# Mutations in a minibinder against flagellar FliJ

The target is the bacterial flagellar protein FliJ.

Target sequence: MKPFRFPLQQVLEVRENIENQRQGEFVVAGQSVNEAEQVFEEMLRLQKNSIVSYREQQILNISPVESSQYFDYFCNLELQMIRQLQTITELKQEEELKREKLLEASQDKLVIEELEKKEKEQYRRLFQKREQINIDDISTITYNYRRKRQR

Starting binder sequence: MSDKEFVKEIIKEFGKELSKKERELVKMVKNKELKAELIKHYRKLIEKAIDKFKEYSELIIDNPELLKYAFKKFLERFDLPADFIAKQYLKKE

Folding the sequences together gives this model.
């Protein structure tokens, strides 16, 4: 009896490769989100420290003009933080698109894997059936041989 | 309402909130000469705050969630120098 051969083996391998590619892309997209979030966290720390520093300078009696210059600085920092939040939102949208592509690739592979399982089971059933036929043939030969000798 | 009309309205509301804060802080200073100086400084600060908010809101005209966030944050950042300047004039009294 021929050894098992899955006729769609090359298709399965292609779909495994595509799934692996999509997984890598999803991981990279997640890393980009994490890095952008870390940048925002650093901006938050800078903002807090700058507000503390400004309040310390107030004790030293800075002028109203100098206070207006600190307002410019704080507004520019807030603008940078707002732009970073927009960047994080865009990166999360890209991550979600990569997750969706990975899910599609995994589902495509699963279809072929289920076909492989069915082909393997059909092969197993045929193998078992052929073995039973061979056992029956041997039993028939042995019975006929014994009959003839007793005769 | 178009995005441009909405942005114009939100800039107008931003200016109204700044003027409200100015009126509250100016009341704290009793000396007429110092009050007049304080109002002059606030006028410059408010003009700068409105210019900054306008600049940002025009860049994000198509993102109302960021506009709402910016509105809140720029008002919060105005409070820091506004409160401090009022305190300096109170010390002079």
């Amino acid at each position: 009896m021929k050894p098992f051969r899955f006729p769609l083996q090359q298709v399965l391998e292609v779909r495994e490769n595509i799934e692996n590619q999509r997984q890598g892309e999803f991981v990279v997209a997640g890393q980009s989100v994490n890095e952008a979030e870390q940048v925002f966290e650093e901006m938050l720390r800078l903002q807090k420290n700058s507000i503390v520093s400004y309040r310390e300078q107030q004790i030293l009696n800075i002028s109203p003009v100098e206070s207006s210059q600190y307002f410019d600085y704080f507004c520019n920092l807030e603008l940078q933080m707002i732009r970073q939040l927009q960047t994080i939102t865009e990166l999360k949208q890209e991550e979600e698109l990569k997750r969706e592509k990975l899910l599609e690739a995994s589902q495509d592979k699963l279809v072929i894997e289920e076909l492989e399982k069915k082909e393997k089971e059909q092969y197993r059933r045929l193998f078992q059936k052929r073995e039973q036929i061979n056992i029956d043939d041997i039993s028939t030969i042995t019975y006929n041989y014994r009959r003839k000798r007793q005769r | 309402m178009s995005d441009k009309e909405f942005v114009k309205e939100i800039i107008k509301e931003f200016g109204k909130e700044l003027s409200k804060k100015e009126r509250e802080l100016v009341k704290m200073v009793k000396n007429k000469e110092l009050k007049a100086e304080l109002i002059k400084h606030y006028r410059k600060l408010i003009e700068k705050a409105i210019d900054k908010f306008k600049e940002y809101s025009e860049l994000i005209i198509d993102n109302p969630e960021l506009l709402k966030y910016a509105f809140k944050k720029f008002l919060e950042r105005f409070d820091l120098p506004a409160d401090f300047i009022a305190k300096q004039y109170l010390k002079k009294e």

All structures and binding effects described here are computed predictions, and none is an experimental finding.

## p.Lys52Ala, p.Leu80Asn and p.Phe84Lys

If the binder acquires p.Lys52Ala, p.Leu80Asn and p.Phe84Lys, the complex is predicted to be less stable. The mutations remove a charge from helix 2 and two hydrophobic side chains from helix 3. Neither design is reliably placed on FliJ, so contacts cannot explain the result. The starting design remains the incumbent, the best so far and the parent of the next candidate.

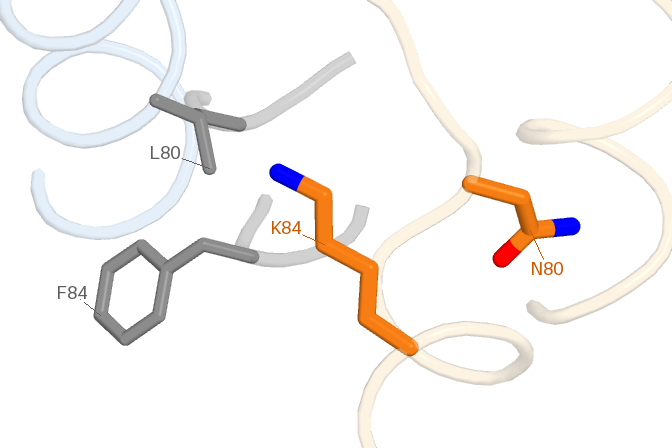
The p.Leu80Asn and p.Phe84Lys sites, with the old binder overlaid on the new pose, show old side chains in gray and new in orange, with no target residue (otherwise blue) near enough to draw. Throughout, dashed lines are the polar contacts of just the one model drawn; the description keeps to bonds found in a majority of the models.

## p.His41Tyr, p.Leu45Asp and p.Arg77Leu

The computed effect of p.His41Tyr, p.Leu45Asp and p.Arg77Leu on binding is unfavorable. Aspartate is a poor helix former and may weaken binder helix 2, but the docking is too uncertain to interpret. The incumbent stays.

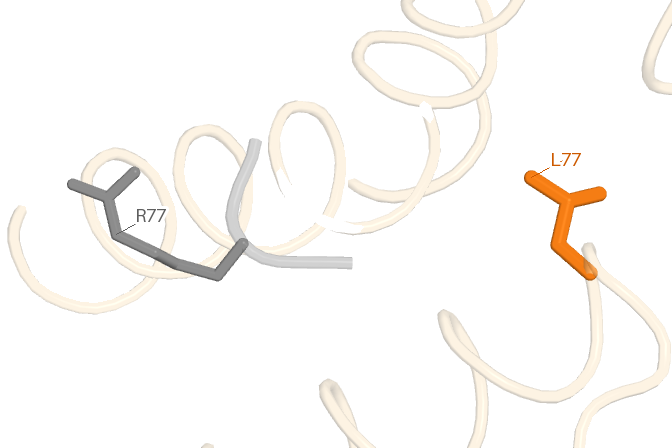
The p.Arg77Leu site, with the old binder overlaid on the new pose, has no target residue within drawing range.

## p.Phe84Glu and p.Ile85Leu

The candidate with p.Phe84Glu and p.Ile85Leu is a predicted regression from the incumbent. These neighboring changes in helix 3 leave the binding mode unresolved, and neither is kept.

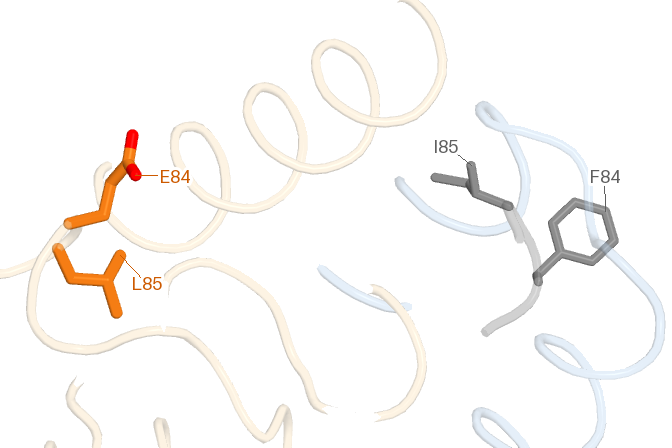
The p.Phe84Glu and p.Ile85Leu sites appear with the old binder overlaid on the new pose and no target residue nearby.

## p.Ala49Gly and p.Lys91Arg

Introduced into this binder, p.Ala49Gly and p.Lys91Arg are expected to impair binding. Glycine may loosen helix 2, whereas arginine conserves the charge in helix 3, but no dependable contacts help to separate their effects. The starting design stands.

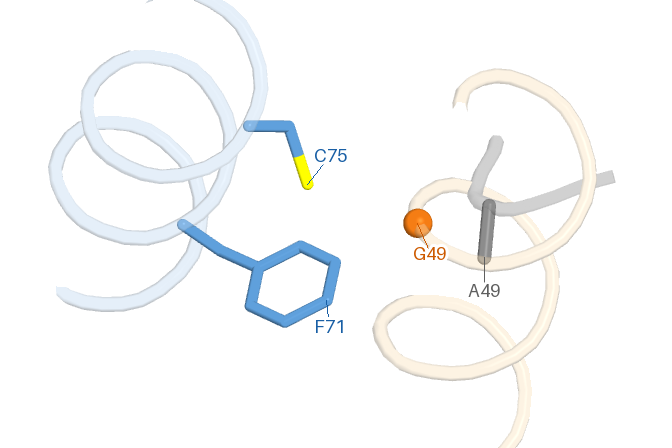
The p.Ala49Gly site is shown with target Phe71 and Cys75.

## p.His41Phe and p.Ile60Val

The variant with p.His41Phe and p.Ile60Val is predicted to bind far better. The binder now has a well-defined position on FliJ. In helix 2, its Phe41 lies against target Pro64 and Ser68, and its Val60 meets target Ile82.

Phenylalanine is more hydrophobic than histidine and plausibly suits the proline ring, while valine offers a smaller nonpolar partner for the target's isoleucine. Neither mutation can be credited alone, and both pass into the new incumbent.

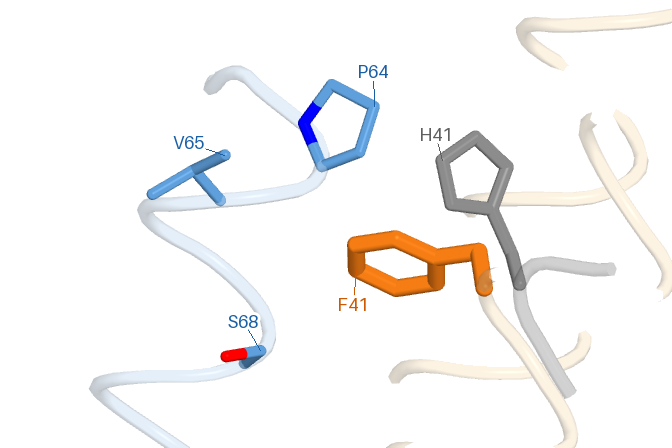
The p.His41Phe site is shown with target Pro64, Val65 and Ser68.

## p.Pro81Gln and p.Tyr89Arg

Per the model, p.Pro81Gln with p.Tyr89Arg probably impairs recognition severely. In the incumbent, binder Pro81 rests against target Tyr54 and Phe71, while binder Tyr89 only grazes target Pro64. The candidate loses its defined placement, perhaps because polar glutamine suits that aromatic patch poorly, and is discarded.

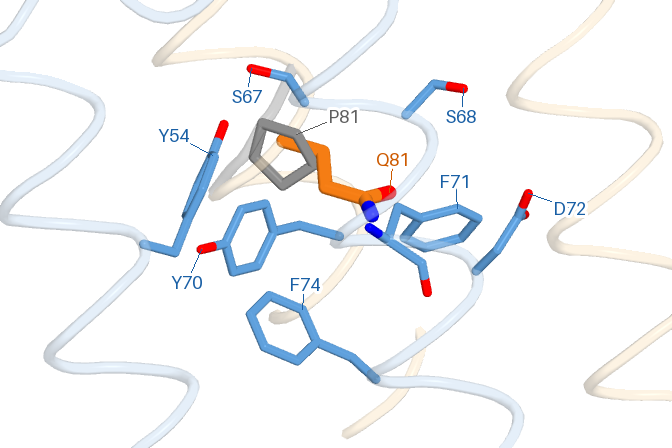
The p.Pro81Gln site, with the variant overlaid on the earlier pose, appears among target residues including Tyr54, Ser67, Phe71 and Phe74.

## p.Leu45Ala and p.Lys48Ile

With p.Leu45Ala and p.Lys48Ile, the modelled complex is much less stable. The incumbent's Leu45 contacts target Ser68 and Phe71, and its Lys48 forms a salt bridge with target Asp72. Removing both nonpolar bulk and a complementary charge from helix 2 may explain why the candidate no longer docks reliably. The incumbent stays.

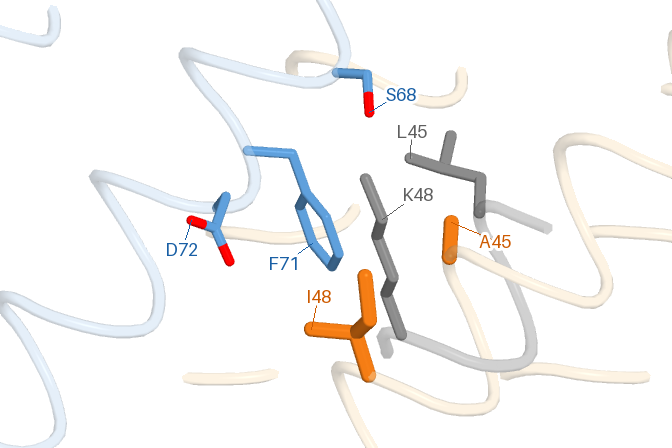
The p.Lys48Ile and p.Leu45Ala sites are shown with target Ser68, Phe71 and Asp72.

## p.Ala49Gly, p.Gln88Met and p.Tyr89Phe

The predicted effect of p.Ala49Gly, p.Gln88Met and p.Tyr89Phe is strongly unfavorable. Beforehand, binder Ala49 touches target Phe71, and binder Gln88 hydrogen-bonds to Asn61 and the Ile62 backbone in a target loop. Glycine lacks alanine's methyl group, and methionine cannot donate glutamine's hydrogen bonds. Either loss could contribute to the candidate's uncertain placement, and all three mutations are dropped.

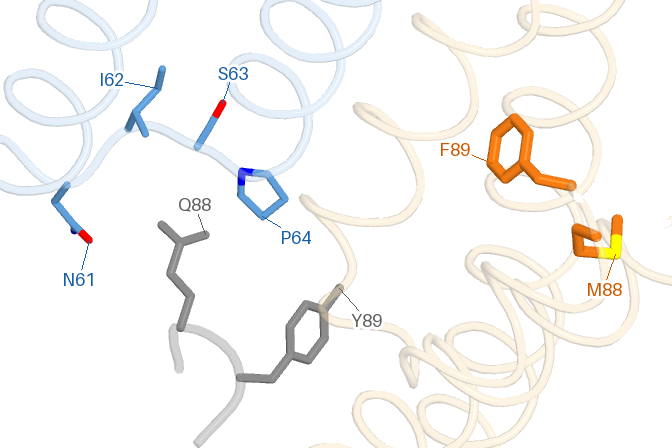
The p.Gln88Met and p.Tyr89Phe sites, with the variant overlaid on the earlier pose, appear with target Asn61, Ile62, Ser63 and Pro64.

## p.Phe41Val, p.Glu55Lys and p.Gln88Asn

Combining p.Phe41Val, p.Glu55Lys and p.Gln88Asn gives a large predicted regression. Valine removes the binder's ring beside target Pro64, and lysine reverses the charge that pairs with target Arg83. Asparagine keeps an amide but may be too short to reach the target loop. No trustworthy arrangement emerges to distinguish these explanations, and the incumbent holds.

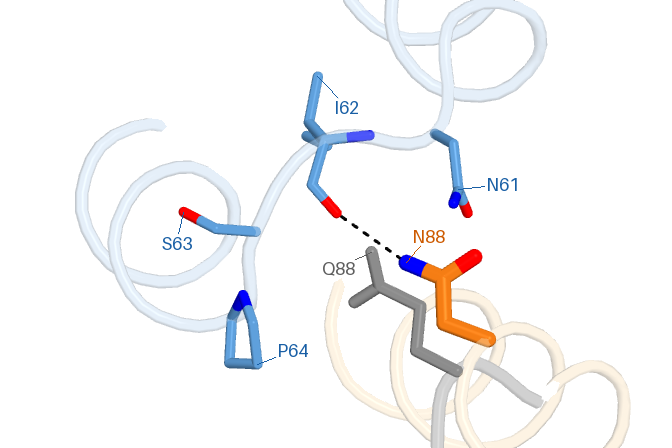
The p.Gln88Asn site is shown with target Asn61, Ile62, Ser63 and Pro64.

## p.Leu66Val and p.Phe84Leu

Introduced together, p.Leu66Val and p.Phe84Leu greatly impair predicted binding. The incumbent's Leu66 meets target Ile82, and its Phe84 lies against target Gln58, Asn61 and Ile62. Both replacements are smaller and may leave gaps along binder helix 3. The candidate has no dependable binding mode and is set aside.

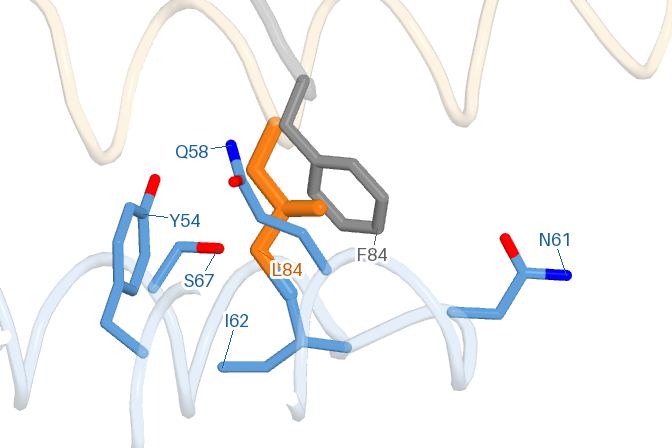
The p.Phe84Leu site is shown with target Tyr54, Gln58, Asn61, Ile62 and Ser67.

## p.Ile10Glu, p.Pro81Val and p.Phe84Glu

The variant with p.Ile10Glu, p.Pro81Val and p.Phe84Glu is expected to bind better. Binder Val81 keeps proline's contacts with target Tyr54 and Phe71 and adds target Ser67, consistent with a preference for compact nonpolar side chains. Binder Glu84 touches target Tyr54, Gln58 and Ile62 and hydrogen-bonds to that glutamine. Binder position 10, in helix 1, makes no persistent target contact in either design.

Elsewhere, binder Arg77 loses its salt bridge to target Glu78. Since p.Phe84Glu also occurs in an earlier losing candidate, its value may depend on the surrounding sequence. All three mutations enter the incumbent.

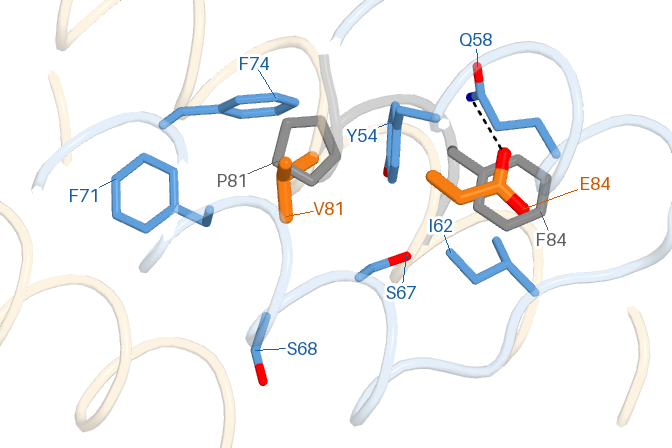
The p.Phe84Glu and p.Pro81Val sites appear among target residues including Tyr54, Gln58, Ile62, Ser67 and Phe71.

## p.Leu38Phe, p.Leu59Ile and p.Ile85Leu

According to the model, p.Leu38Phe, p.Leu59Ile and p.Ile85Leu probably weaken recognition sharply. Binder Ile59 stays against target Arg83 but lacks the backbone hydrogen bond that leucine makes to target Gln86. Binder Leu85 retains target Pro64 but loses target Ser67, while binder position 38 has no lasting target contact before or after.

Target Glu78 also exchanges its contacts with binder Tyr69 for a salt bridge with binder Arg77. These mixed shifts do not clearly explain so large a decline. The incumbent is retained.

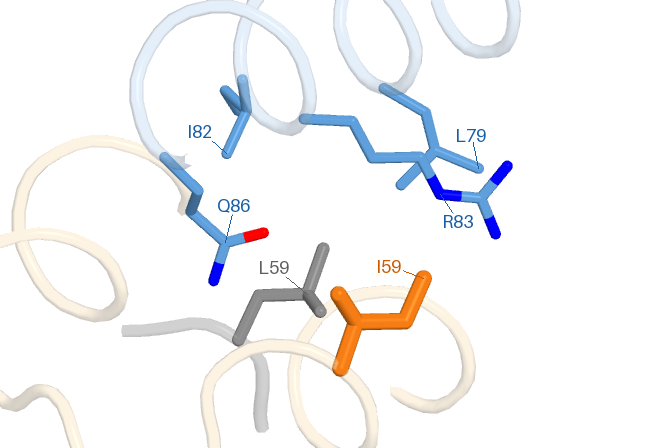
The p.Leu59Ile site is shown with target Leu79, Ile82, Arg83 and Gln86.

## p.Tyr56Ala, p.Leu59Ile and p.Arg77Ile

If the binder acquires p.Tyr56Ala, p.Leu59Ile and p.Arg77Ile, the complex is predicted to be more stable. Binder Ile77 keeps arginine's contacts with target Phe71 and Phe74, trading target Ile51 for Cys75 and Glu78. A branched hydrocarbon plausibly suits those rings better than a charged side chain.

Binder Ala56 retains target Ile82 but gives up Glu78 and Leu79, and binder Ile59 lies against target Arg83 and Gln86. Binder Asn63 gains a hydrogen bond to target Gln86, while binder Glu55 loses its salt bridge. As p.Leu59Ile is shared with the preceding candidate, it cannot alone explain both outcomes. This candidate becomes the incumbent.

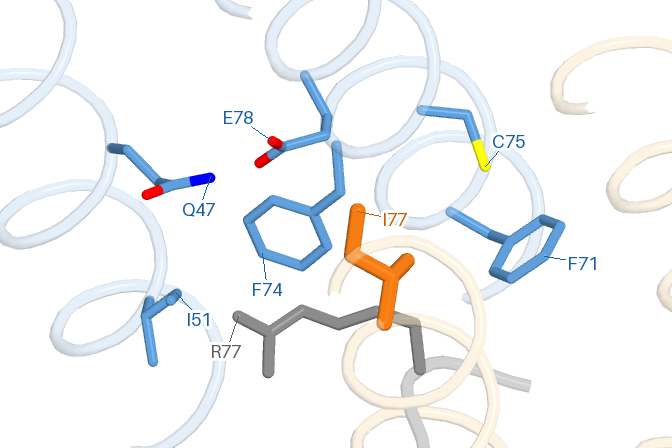
The p.Arg77Ile site appears among target residues including Ile51, Phe71, Phe74, Cys75 and Glu78.

## p.Leu66Phe and p.Leu80Asn

The computed effect of p.Leu66Phe and p.Leu80Asn is roughly null. Binder Phe66 preserves leucine's contacts with target Leu85 and Gln86. Binder Asn80 merely brushes target Tyr54, whereas leucine engages both that ring and target Phe74. The mutations may each be tolerated or may offset one another, and neither is adopted.

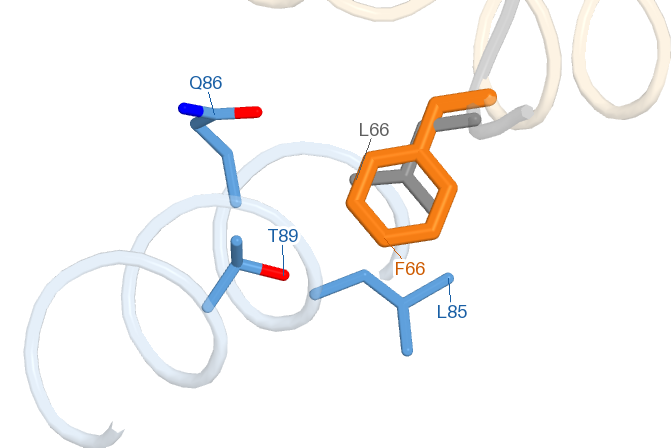
The p.Leu66Phe site is shown with target Leu85, Gln86 and Thr89.

## p.Ile59Met, p.Phe78Tyr and p.Gln88Arg

The candidate with p.Ile59Met, p.Phe78Tyr and p.Gln88Arg shows essentially no predicted change from the incumbent. Binder Met59 keeps target Arg83 and trades target Gln86 for Leu79, while binder Tyr78 makes only glancing contact with target Phe71, against which phenylalanine rests. Binder Arg88 preserves the hydrogen bond to the target Ile62 backbone, suggesting that another long donor can replace glutamine. The incumbent stays.

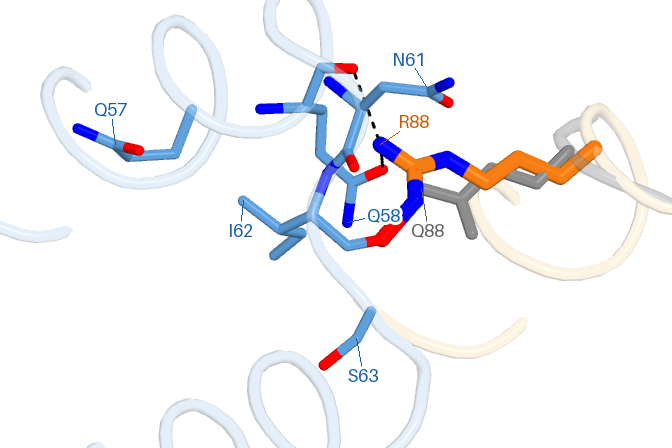
The p.Gln88Arg site appears among target residues including Gln58, Asn61 and Ile62.

## The resulting design

The best design carries p.Ile10Glu, p.His41Phe, p.Tyr56Ala, p.Leu59Ile, p.Ile60Val, p.Arg77Ile, p.Pro81Val and p.Phe84Glu. It is predicted to bind far better than the start, through a confidently modelled interface on its helices 2 and 3.

Final binder sequence: MSDKEFVKEEIKEFGKELSKKERELVKMVKNKELKAELIKFYRKLIEKAIDKFKEASEIVIDNPELLKYAFKKFLEIFDLVADEIAKQYLKKE

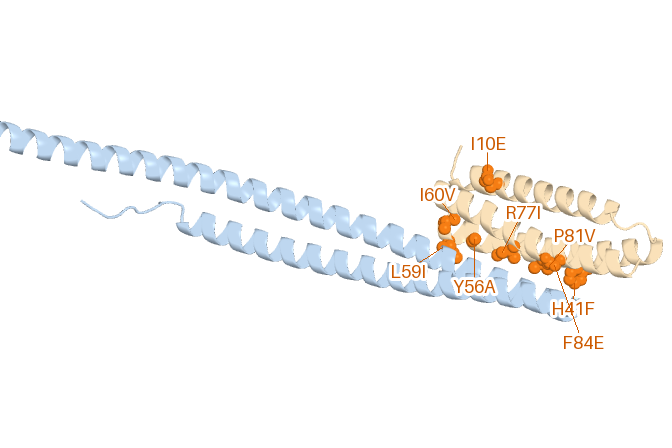
The whole final complex shows the target in pale blue, the binder in pale orange and side chains that differ from the start as orange spheres.

## What FliJ wants from a binder

The predictions favor nonpolar coverage of the target's helical surface, although grouped mutations make each positional preference an inference. Binder Leu45, Ile77, Phe78, Leu80 and Val81 cover the aromatic patch of target Tyr54, Phe71 and Phe74. To one side, binder Phe41 sets a ring against target Pro64. To the other, binder Ala56, Ile59, Val60, Leu66, Tyr69, Ala70 and Phe74 gather around target Ile82, Leu85 and Gln86.

The favored polar partners are binder Lys48 for target Asp72, binder Lys52 for target Asn76, binder Asn63 for target Gln86 and binder Glu84 beside target Gln58. Binder position 88 appears to need a long hydrogen-bond donor, glutamine or arginine, for the target Ile62 backbone.

The predictions disfavor combinations that shrink binder Phe41, Leu45 or Leu66, remove the charge of binder Lys48, or put glycine at binder position 49, glutamine at 81, leucine at 85, or methionine or asparagine at 88.